Target, an N6 adenine-specific DNA methyltransferase N-terminal domain-containing protein from Pseudomonadota: MNQQSLSAFIWSVADLLRGDYKQSDYGKVILPFTVLRRLDCVLEPTKAAVLSELAEKETQGLNPEPFLLRKSKQSFYNQSPLDLPKLLGDPDNISHNLFTYVQGFSPAVRDVFERFEFQAQVERLAKAVLISTQK

Starting binder, a nanobody: QVQLQESGGGLVQAGGSLRLSCKASGITFSSSIFTWYRQAPGKERELVALILEDGGTFTVDSVKGRFTISRDNVQNTVYLEMNNLKPEDTAVYYCNAFDLRTLRDYWGQGTQVTVSS

The predicted pose of the binder on its target:
Amino acid sequence: MNQQSLSAFIWSVADLLRGDYKQSDYGKVILPFTVLRRLDCVLEPTKAAVLSELAEKETQGLNPEPFLLRKSKQSFYNQSPLDLPKLLGDPDNISHNLFTYVQGFSPAVRDVFERFEFQAQVERLAKAVLISTQK
Amino acid sequence: QVQLQESGGGLVQAGGSLRLSCKASGITFSSSIFTWYRQAPGKERELVALILEDGGTFTVDSVKGRFTISRDNVQNTVYLEMNNLKPEDTAVYYCNAFDLRTLRDYWGQGTQVTVSS
Repeated sequence: MNQQSLSAFIWSVADLLRGDYKQSDYGKVILPFTVLRRLDCVLEPTKAAVLSELAEKETQGLNPEPFLLRKSKQSFYNQSPLDLPKLLGDPDNISHNLFTYVQGFSPAVRDVFERFEFQAQVERLAKAVLISTQK
Repeated sequence: QVQLQESGGGLVQAGGSLRLSCKASGITFSSSIFTWYRQAPGKERELVALILEDGGTFTVDSVKGRFTISRDNVQNTVYLEMNNLKPEDTAVYYCNAFDLRTLRDYWGQGTQVTVSS
């Protein structure tokens, strides 16, 4: 993926959240979203197989995690049916959908986004959009 | 033993150029996202540029067209080429690595860049 694609993604997210961040806050947002995008891209080739495996193992009453790890072919997985294209396609629900999407990751990845304080950054951006539209 | 070692900082006149280096050891370089940050006195640390493990890059608007991030996967080194430097670029520049295989991040100690008018 090239520089324009990465930049376009980052600015698309900022535009959806009204891009009212000052430059000193960019690191609090840009890196977490970049990591999120890269993890989504890494998981994409196996995501459909992971979701099918989840449905099968839950029907069987089994703990799906070891099976999802094998199907993802990574040290992590995401069990949410969302992906980044779907997130960007539903801008009115972006804050909620980002939370749900991040909660679909396996525990180690969720810990990464907690260390980023990602939910707090998303909520701050969403509040800025709300304030702006209420003028 | 993960280490990120920045180098290439120094004193330069406005309009000049510097190239910063970040040599990485003890990480999976080919699966890491690298980011340059800077922190000026009395200011918050801010992201400057980022390079993905596959070479895709992002540069903030204030330095776009002047700064270029690149990586050398053979030398395990990331570069920040800084051209047309301005006094407002004066800061300590930090290298950060996020390793996508281990899901851990690492920081260098920083290198000082000072741009005189």

The site is mostly helical. It includes the target's Leu6, Ile10 and Trp11, a stretch from Gln23 to Leu39, and Val109, Val112 and Phe116, along with a loop around Ser75. Residues are numbered sequentially along each chain, not by an antibody scheme. All structures and changes in binding here are computed, not measured.

## Round 1

True or false: E53D/R101K would favor binding relative to the starting design.

Prediction: True.

In CDR2, the shorter Asp53 keeps the salt bridge to target Arg38 but gives up Glu53's packing against it. In CDR3, Lys101 only grazes target Ser75, where Arg101 made a backbone hydrogen bond. These contacts do not explain the gain. Both edits carry forward into the working design.

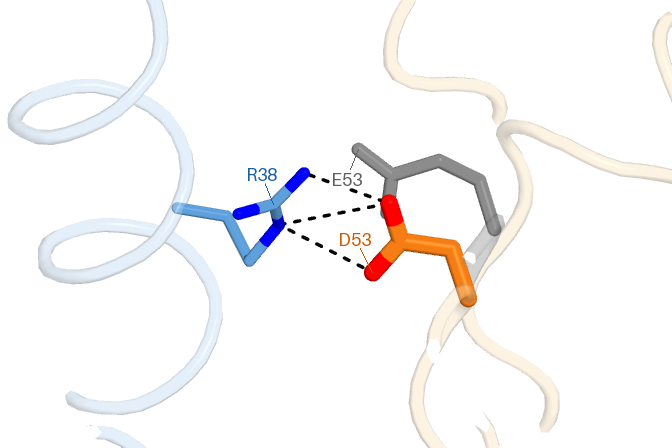
E53D beside target Arg38, with the old side chain gray, the new one orange and target residues blue. Each close-up shows one of several predicted models, with close polar atoms joined by dashes; the text goes by what most predictions agree on, which may be fewer bonds.

## Round 2

Does F98Y/L100Y make a better binder than the working design?

Prediction: No, a poorer one.

In CDR3, Tyr98 still touches target Val35 but trades Val112 for Phe116. Tyr100 keeps Leu100's packing on target Arg38, adds a hydrogen bond to it and reaches Val42. More contact is not always better: a hydroxyl at 98 may be costly among nonpolar residues, though either edit could be responsible.

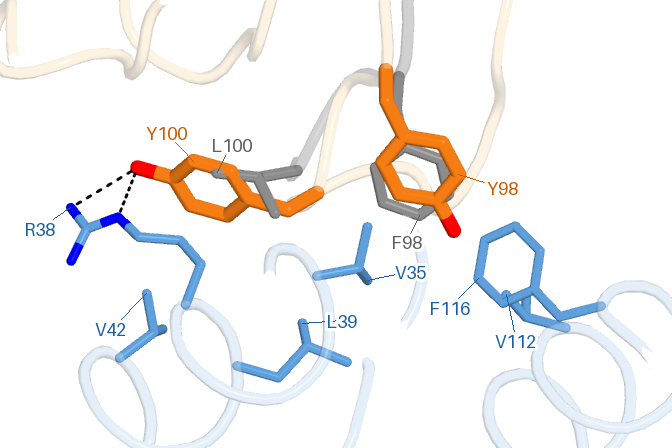
F98Y/L100Y with target Val35, Arg38, Val42, Val112 and Phe116.

## Round 3

A quick check on F98T/L103F: gain, loss or wash?

Prediction: Loss.

Phe98 rested on target Val35 and Val112, whereas the small, polar Thr98 merely brushes Leu31 and Val35. Also in CDR3, Phe103 keeps target Phe76 and Val109 and exchanges Ala108 for Leu39 and Val112. The new ring may not make up for the hydrophobic packing lost at 98.

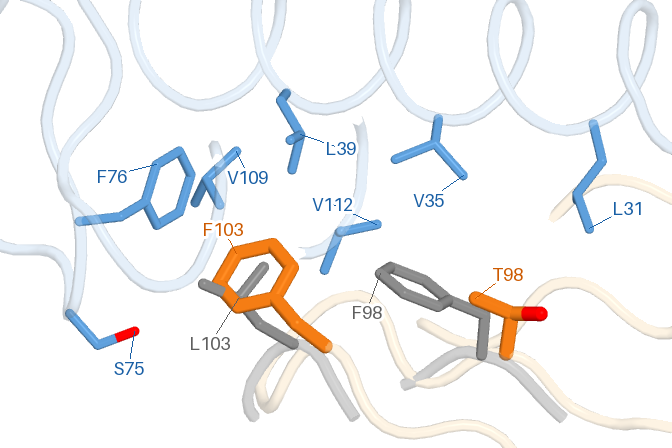
F98T/L103F with target Leu31, Val35, Leu39, Phe76, Val109 and Val112.

## Round 4

Does D54R/K101Q leave binding intact?

Prediction: No, it impairs binding severely.

The variant has no reliable modelled placement. Beforehand, CDR2's Asp54 only skimmed target Gln3 and Leu6, and Lys101 skimmed Ser75, so lost contacts explain little. Arg54 might bring an unwelcome positive charge near target Arg38.

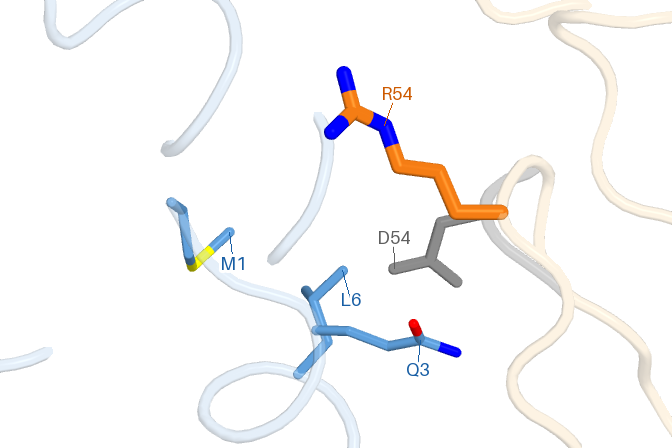
D54R laid onto the earlier design's pose, near target Met1, Gln3 and Leu6.

## Round 5

Would you expect F58P/L103N to destabilise the complex?

Prediction: Yes, greatly.

Again, no convincing pose emerges. CDR2's Phe58 had packed against target Ile10, Ala14 and Ile30, and Leu103 against Phe76, Ala108 and Val109. Proline removes the ring and constrains the backbone, while asparagine offers a polar amide to a greasy patch. Either could account for the drop.

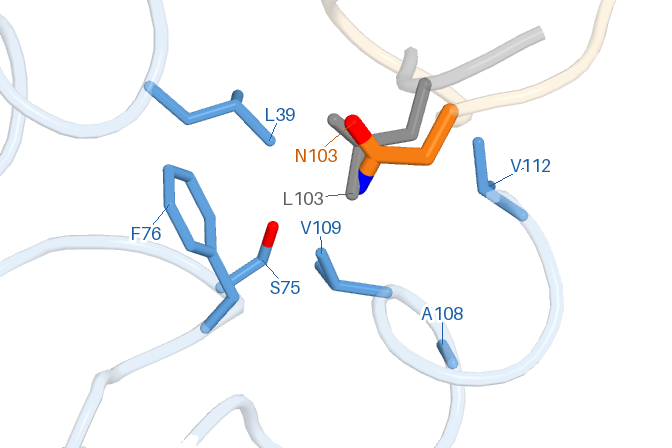
L103N with target Phe76, Ala108, Val109 and nearby residues.

## Round 6

Pick the word for binding with D54V/D105Q: stronger or weaker?

Prediction: Stronger.

Where Asp54 hardly met the target, Val54 packs against its Gln3 and forms a backbone hydrogen bond with it. CDR3's Gln105 lightly touches target Leu31 and Phe116, while Asp105 had no stable partner. Elsewhere, binder Ile33 gains target Thr34, and binder Phe98 regains Phe116. Shedding charges beside nonpolar surface may help. Both edits join the working design.

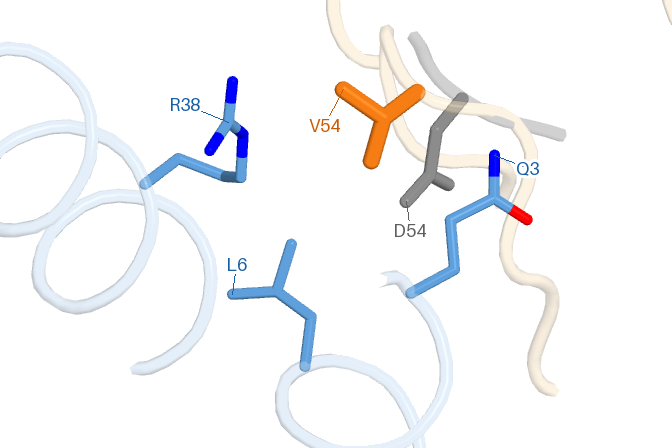
D54V with target Gln3, Leu6 and Arg38.

## Round 7

True or false: L52D/L103V would favor binding relative to the working design.

Prediction: True.

CDR2's Asp52 lets go of target Leu6 and Ile10 but stays against Arg38, where its negative charge plausibly suits. Val103 loses target Ala108 yet keeps Phe76 and Val109. Elsewhere, binder Val54 now packs on target Arg38, binder Leu50 gains Leu31, and framework Glu44 forms a salt bridge to target Lys28 while escaping the like-charged Asp25. The benefit may be spread across the interface. Both edits are kept.

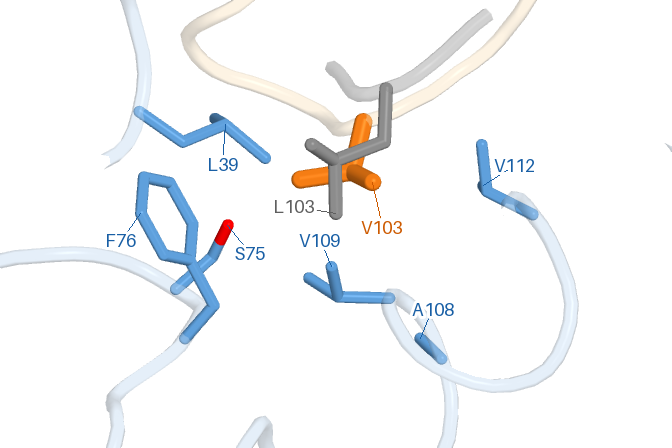
L103V with target Phe76, Ala108, Val109 and nearby residues.

## Round 8

Is the D52Y/D53N version a better binder than the working design?

Prediction: No, a far poorer one.

Both aspartates lay against target Arg38, with Asp53 forming the salt bridge, and the variant finds no dependable pose. Losing their negative charge is a likely cause, although tyrosine's bulk could also interfere.

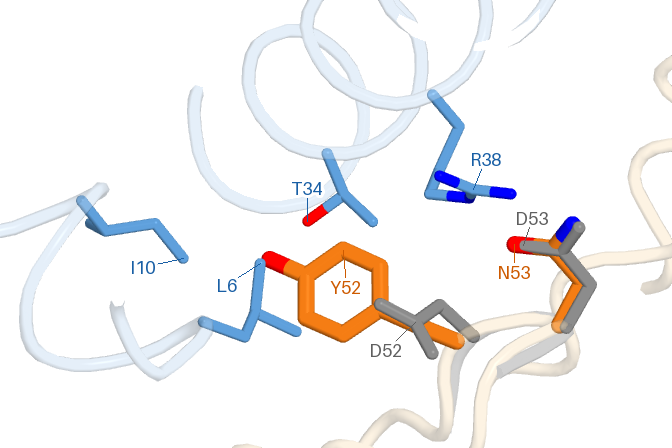
D52Y/D53N laid onto the earlier design's pose, near target Leu6, Ile10, Thr34 and Arg38.

## Round 9

Gain, loss or wash for F58Y/N96A?

Prediction: Wash.

Phe58 spans target Leu6, Ser7, Ile10, Trp11 and Ile30, of which Tyr58 retains only Ile30. In CDR3, Ala96 loses Asn96's faint touch on target Leu31. The contacts do not reveal why this costs so little. The working design stays as it is.

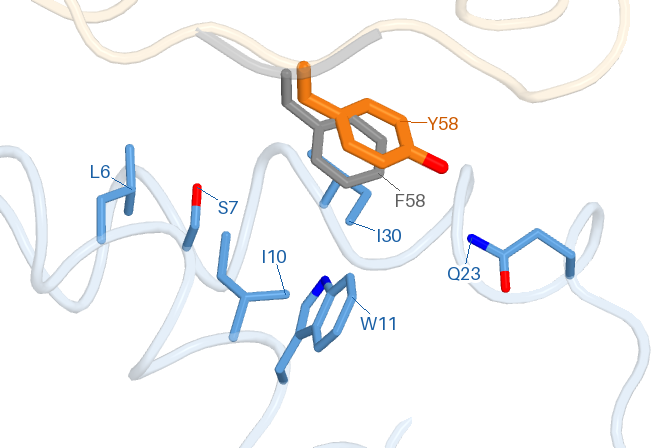
F58Y with target Leu6, Ser7, Ile10, Trp11 and Ile30.

## Round 10

Does G56Q/F58Y leave binding intact?

Prediction: Yes, essentially untouched.

CDR2's Gly56 barely reached target Leu6, whereas Gln56 packs on Ser5 and hydrogen-bonds to Arg37. Tyr58 holds target Leu6, Ser7 and Ile30 but loses Ile10 and Trp11. The added hydrogen bond may do little more than replace one to water. Neither edit is kept.

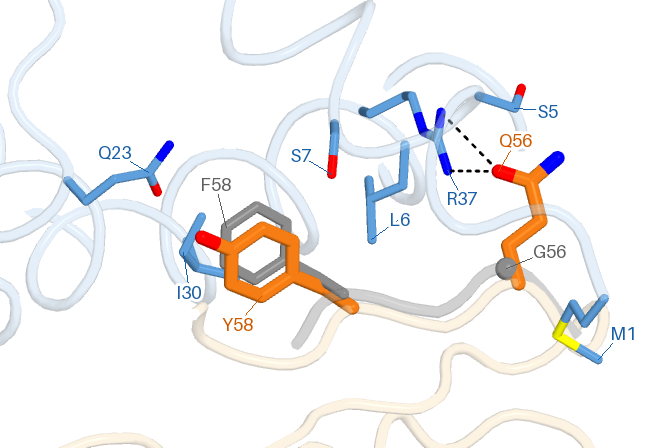
G56Q/F58Y with target Ser5, Leu6, Ser7, Ile30 and Arg37.

## Round 11

Would you expect F58L/Q105I to destabilise the complex?

Prediction: No, stability likely stays the same.

Leu58 keeps target Ser7, Ile10 and Ile30, losing Leu6 and Trp11, which suggests that a ring is optional here. Ile105 packs on target Val112 and Phe116, but binder Phe98 loses Phe116, so the gains and losses may cancel. The working design is unchanged.

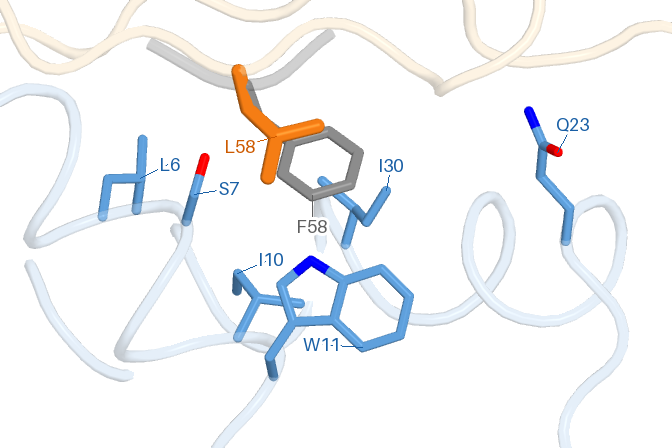
F58L with target Leu6, Ser7, Ile10, Trp11 and Ile30.

## Round 12

Stronger or weaker: which describes binding with D53T/L100K?

Prediction: Much weaker.

No trustworthy pose remains. Thr53 cannot form Asp53's salt bridge to target Arg38, and Lys100 puts a positive charge where leucine lay against Arg38 and Leu39. Both changes plausibly work against that arginine, and their effects cannot be separated.

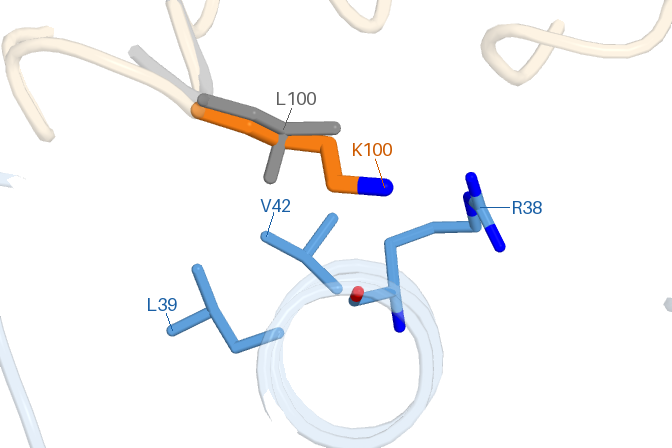
L100K laid onto the earlier design's pose, near target Arg38, Leu39 and Val42.

## Round 13

True or false: L50V/T102E would favor binding relative to the working design.

Prediction: False; binding would be about the same.

In CDR2, Val50 contacts target Leu6 in place of Leu50's partners, Leu31 and Thr34, perhaps an even hydrophobic trade. CDR3's Thr102 only grazed target Ser75, and Glu102 has no lasting contact. Neither edit carries forward.

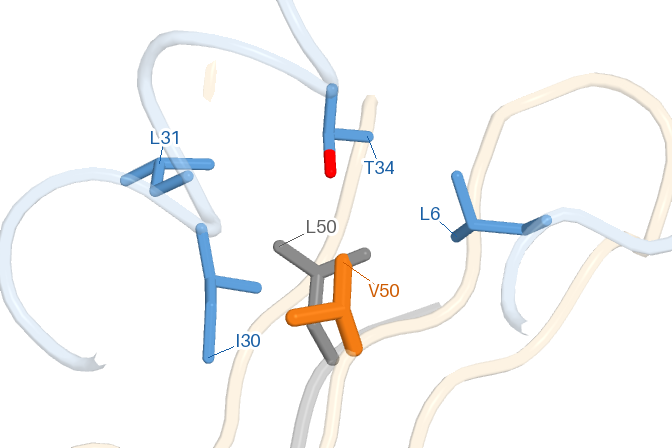
L50V with target Leu6, Ile30, Leu31 and Thr34.

## Round 14

Does T57S/F98V make a better binder than the working design?

Prediction: No, they are on par.

CDR2's Ser57 brushes target Leu6 and Ser7, just as threonine did. Val98 keeps target Val35 and gains Leu31 but loses Val112 and Phe116. Binder Tyr37 and Val103 pick up target Leu31 and Leu39, respectively, which may compensate. Valine resembles threonine without the hydroxyl, hinting that polarity matters more than size at 98. The working design stands.

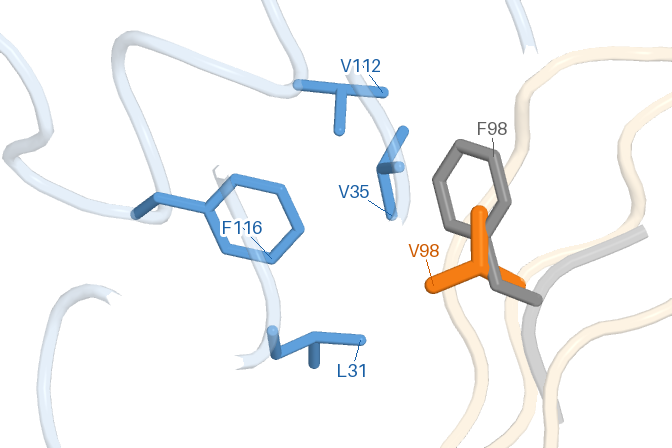
F98V with target Leu31, Val35, Val112 and Phe116.

## Round 15

A quick check on N96G/F98Y: gain, loss or wash?

Prediction: Loss.

Gly96 gives up a slight touch on target Leu31, and Tyr98 keeps Val35 and Phe116 but loses Val112. Binder Glu44 also loses its salt bridge to target Lys28. The result echoes round 2, again casting suspicion on the hydroxyl, though glycine could also loosen the base of CDR3.

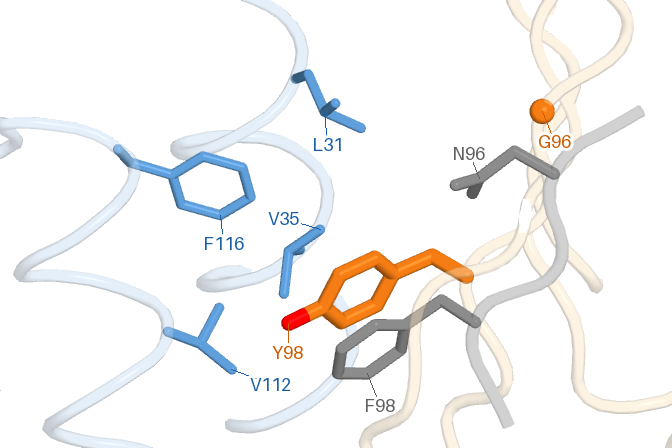
N96G/F98Y with target Leu31, Val35, Val112 and Phe116.

## What the target wants

The best design comes from round 7 and carries L52D/E53D/D54V/R101K/L103V/D105Q. It has a confidently modelled interface and is predicted to bind far better than the start.

Final sequence: QVQLQESGGGLVQAGGSLRLSCKASGITFSSSIFTWYRQAPGKERELVALIDDVGGTFTVDSVKGRFTISRDNVQNTVYLEMNNLKPEDTAVYYCNAFDLKTVRQYWGQGTQVTVSS

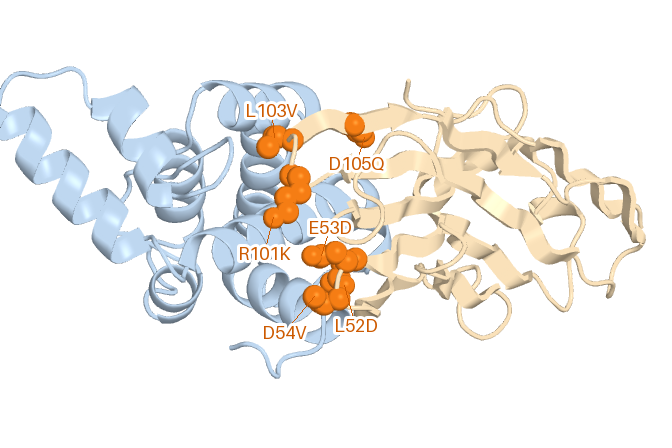
The final complex, with the target pale blue, the binder pale orange and side chains that differ from the start as orange spheres.

Because the edits came in pairs, each positional preference is an inference. The predictions favor surrounding target Arg38 with the binder's acidic Asp52 and Asp53 and nonpolar Ile33, Val54 and Leu100. At the edge, binder Glu44 pairs with target Lys28.

They also favor hydrophobic side chains on the target's nonpolar patches. Binder position 58 covers target Ile10 and Ile30 with phenylalanine, and tolerates leucine or tyrosine. Position 98 suits phenylalanine or valine against target Val35, and position 103 suits valine or leucine against target Phe76 and Val109.

The changes to avoid are those found in variants with poorer predicted binding: loss of the acid at 53, positive charge at 54 or 100, proline at 58, a hydroxyl at 98, and asparagine or possibly phenylalanine at 103.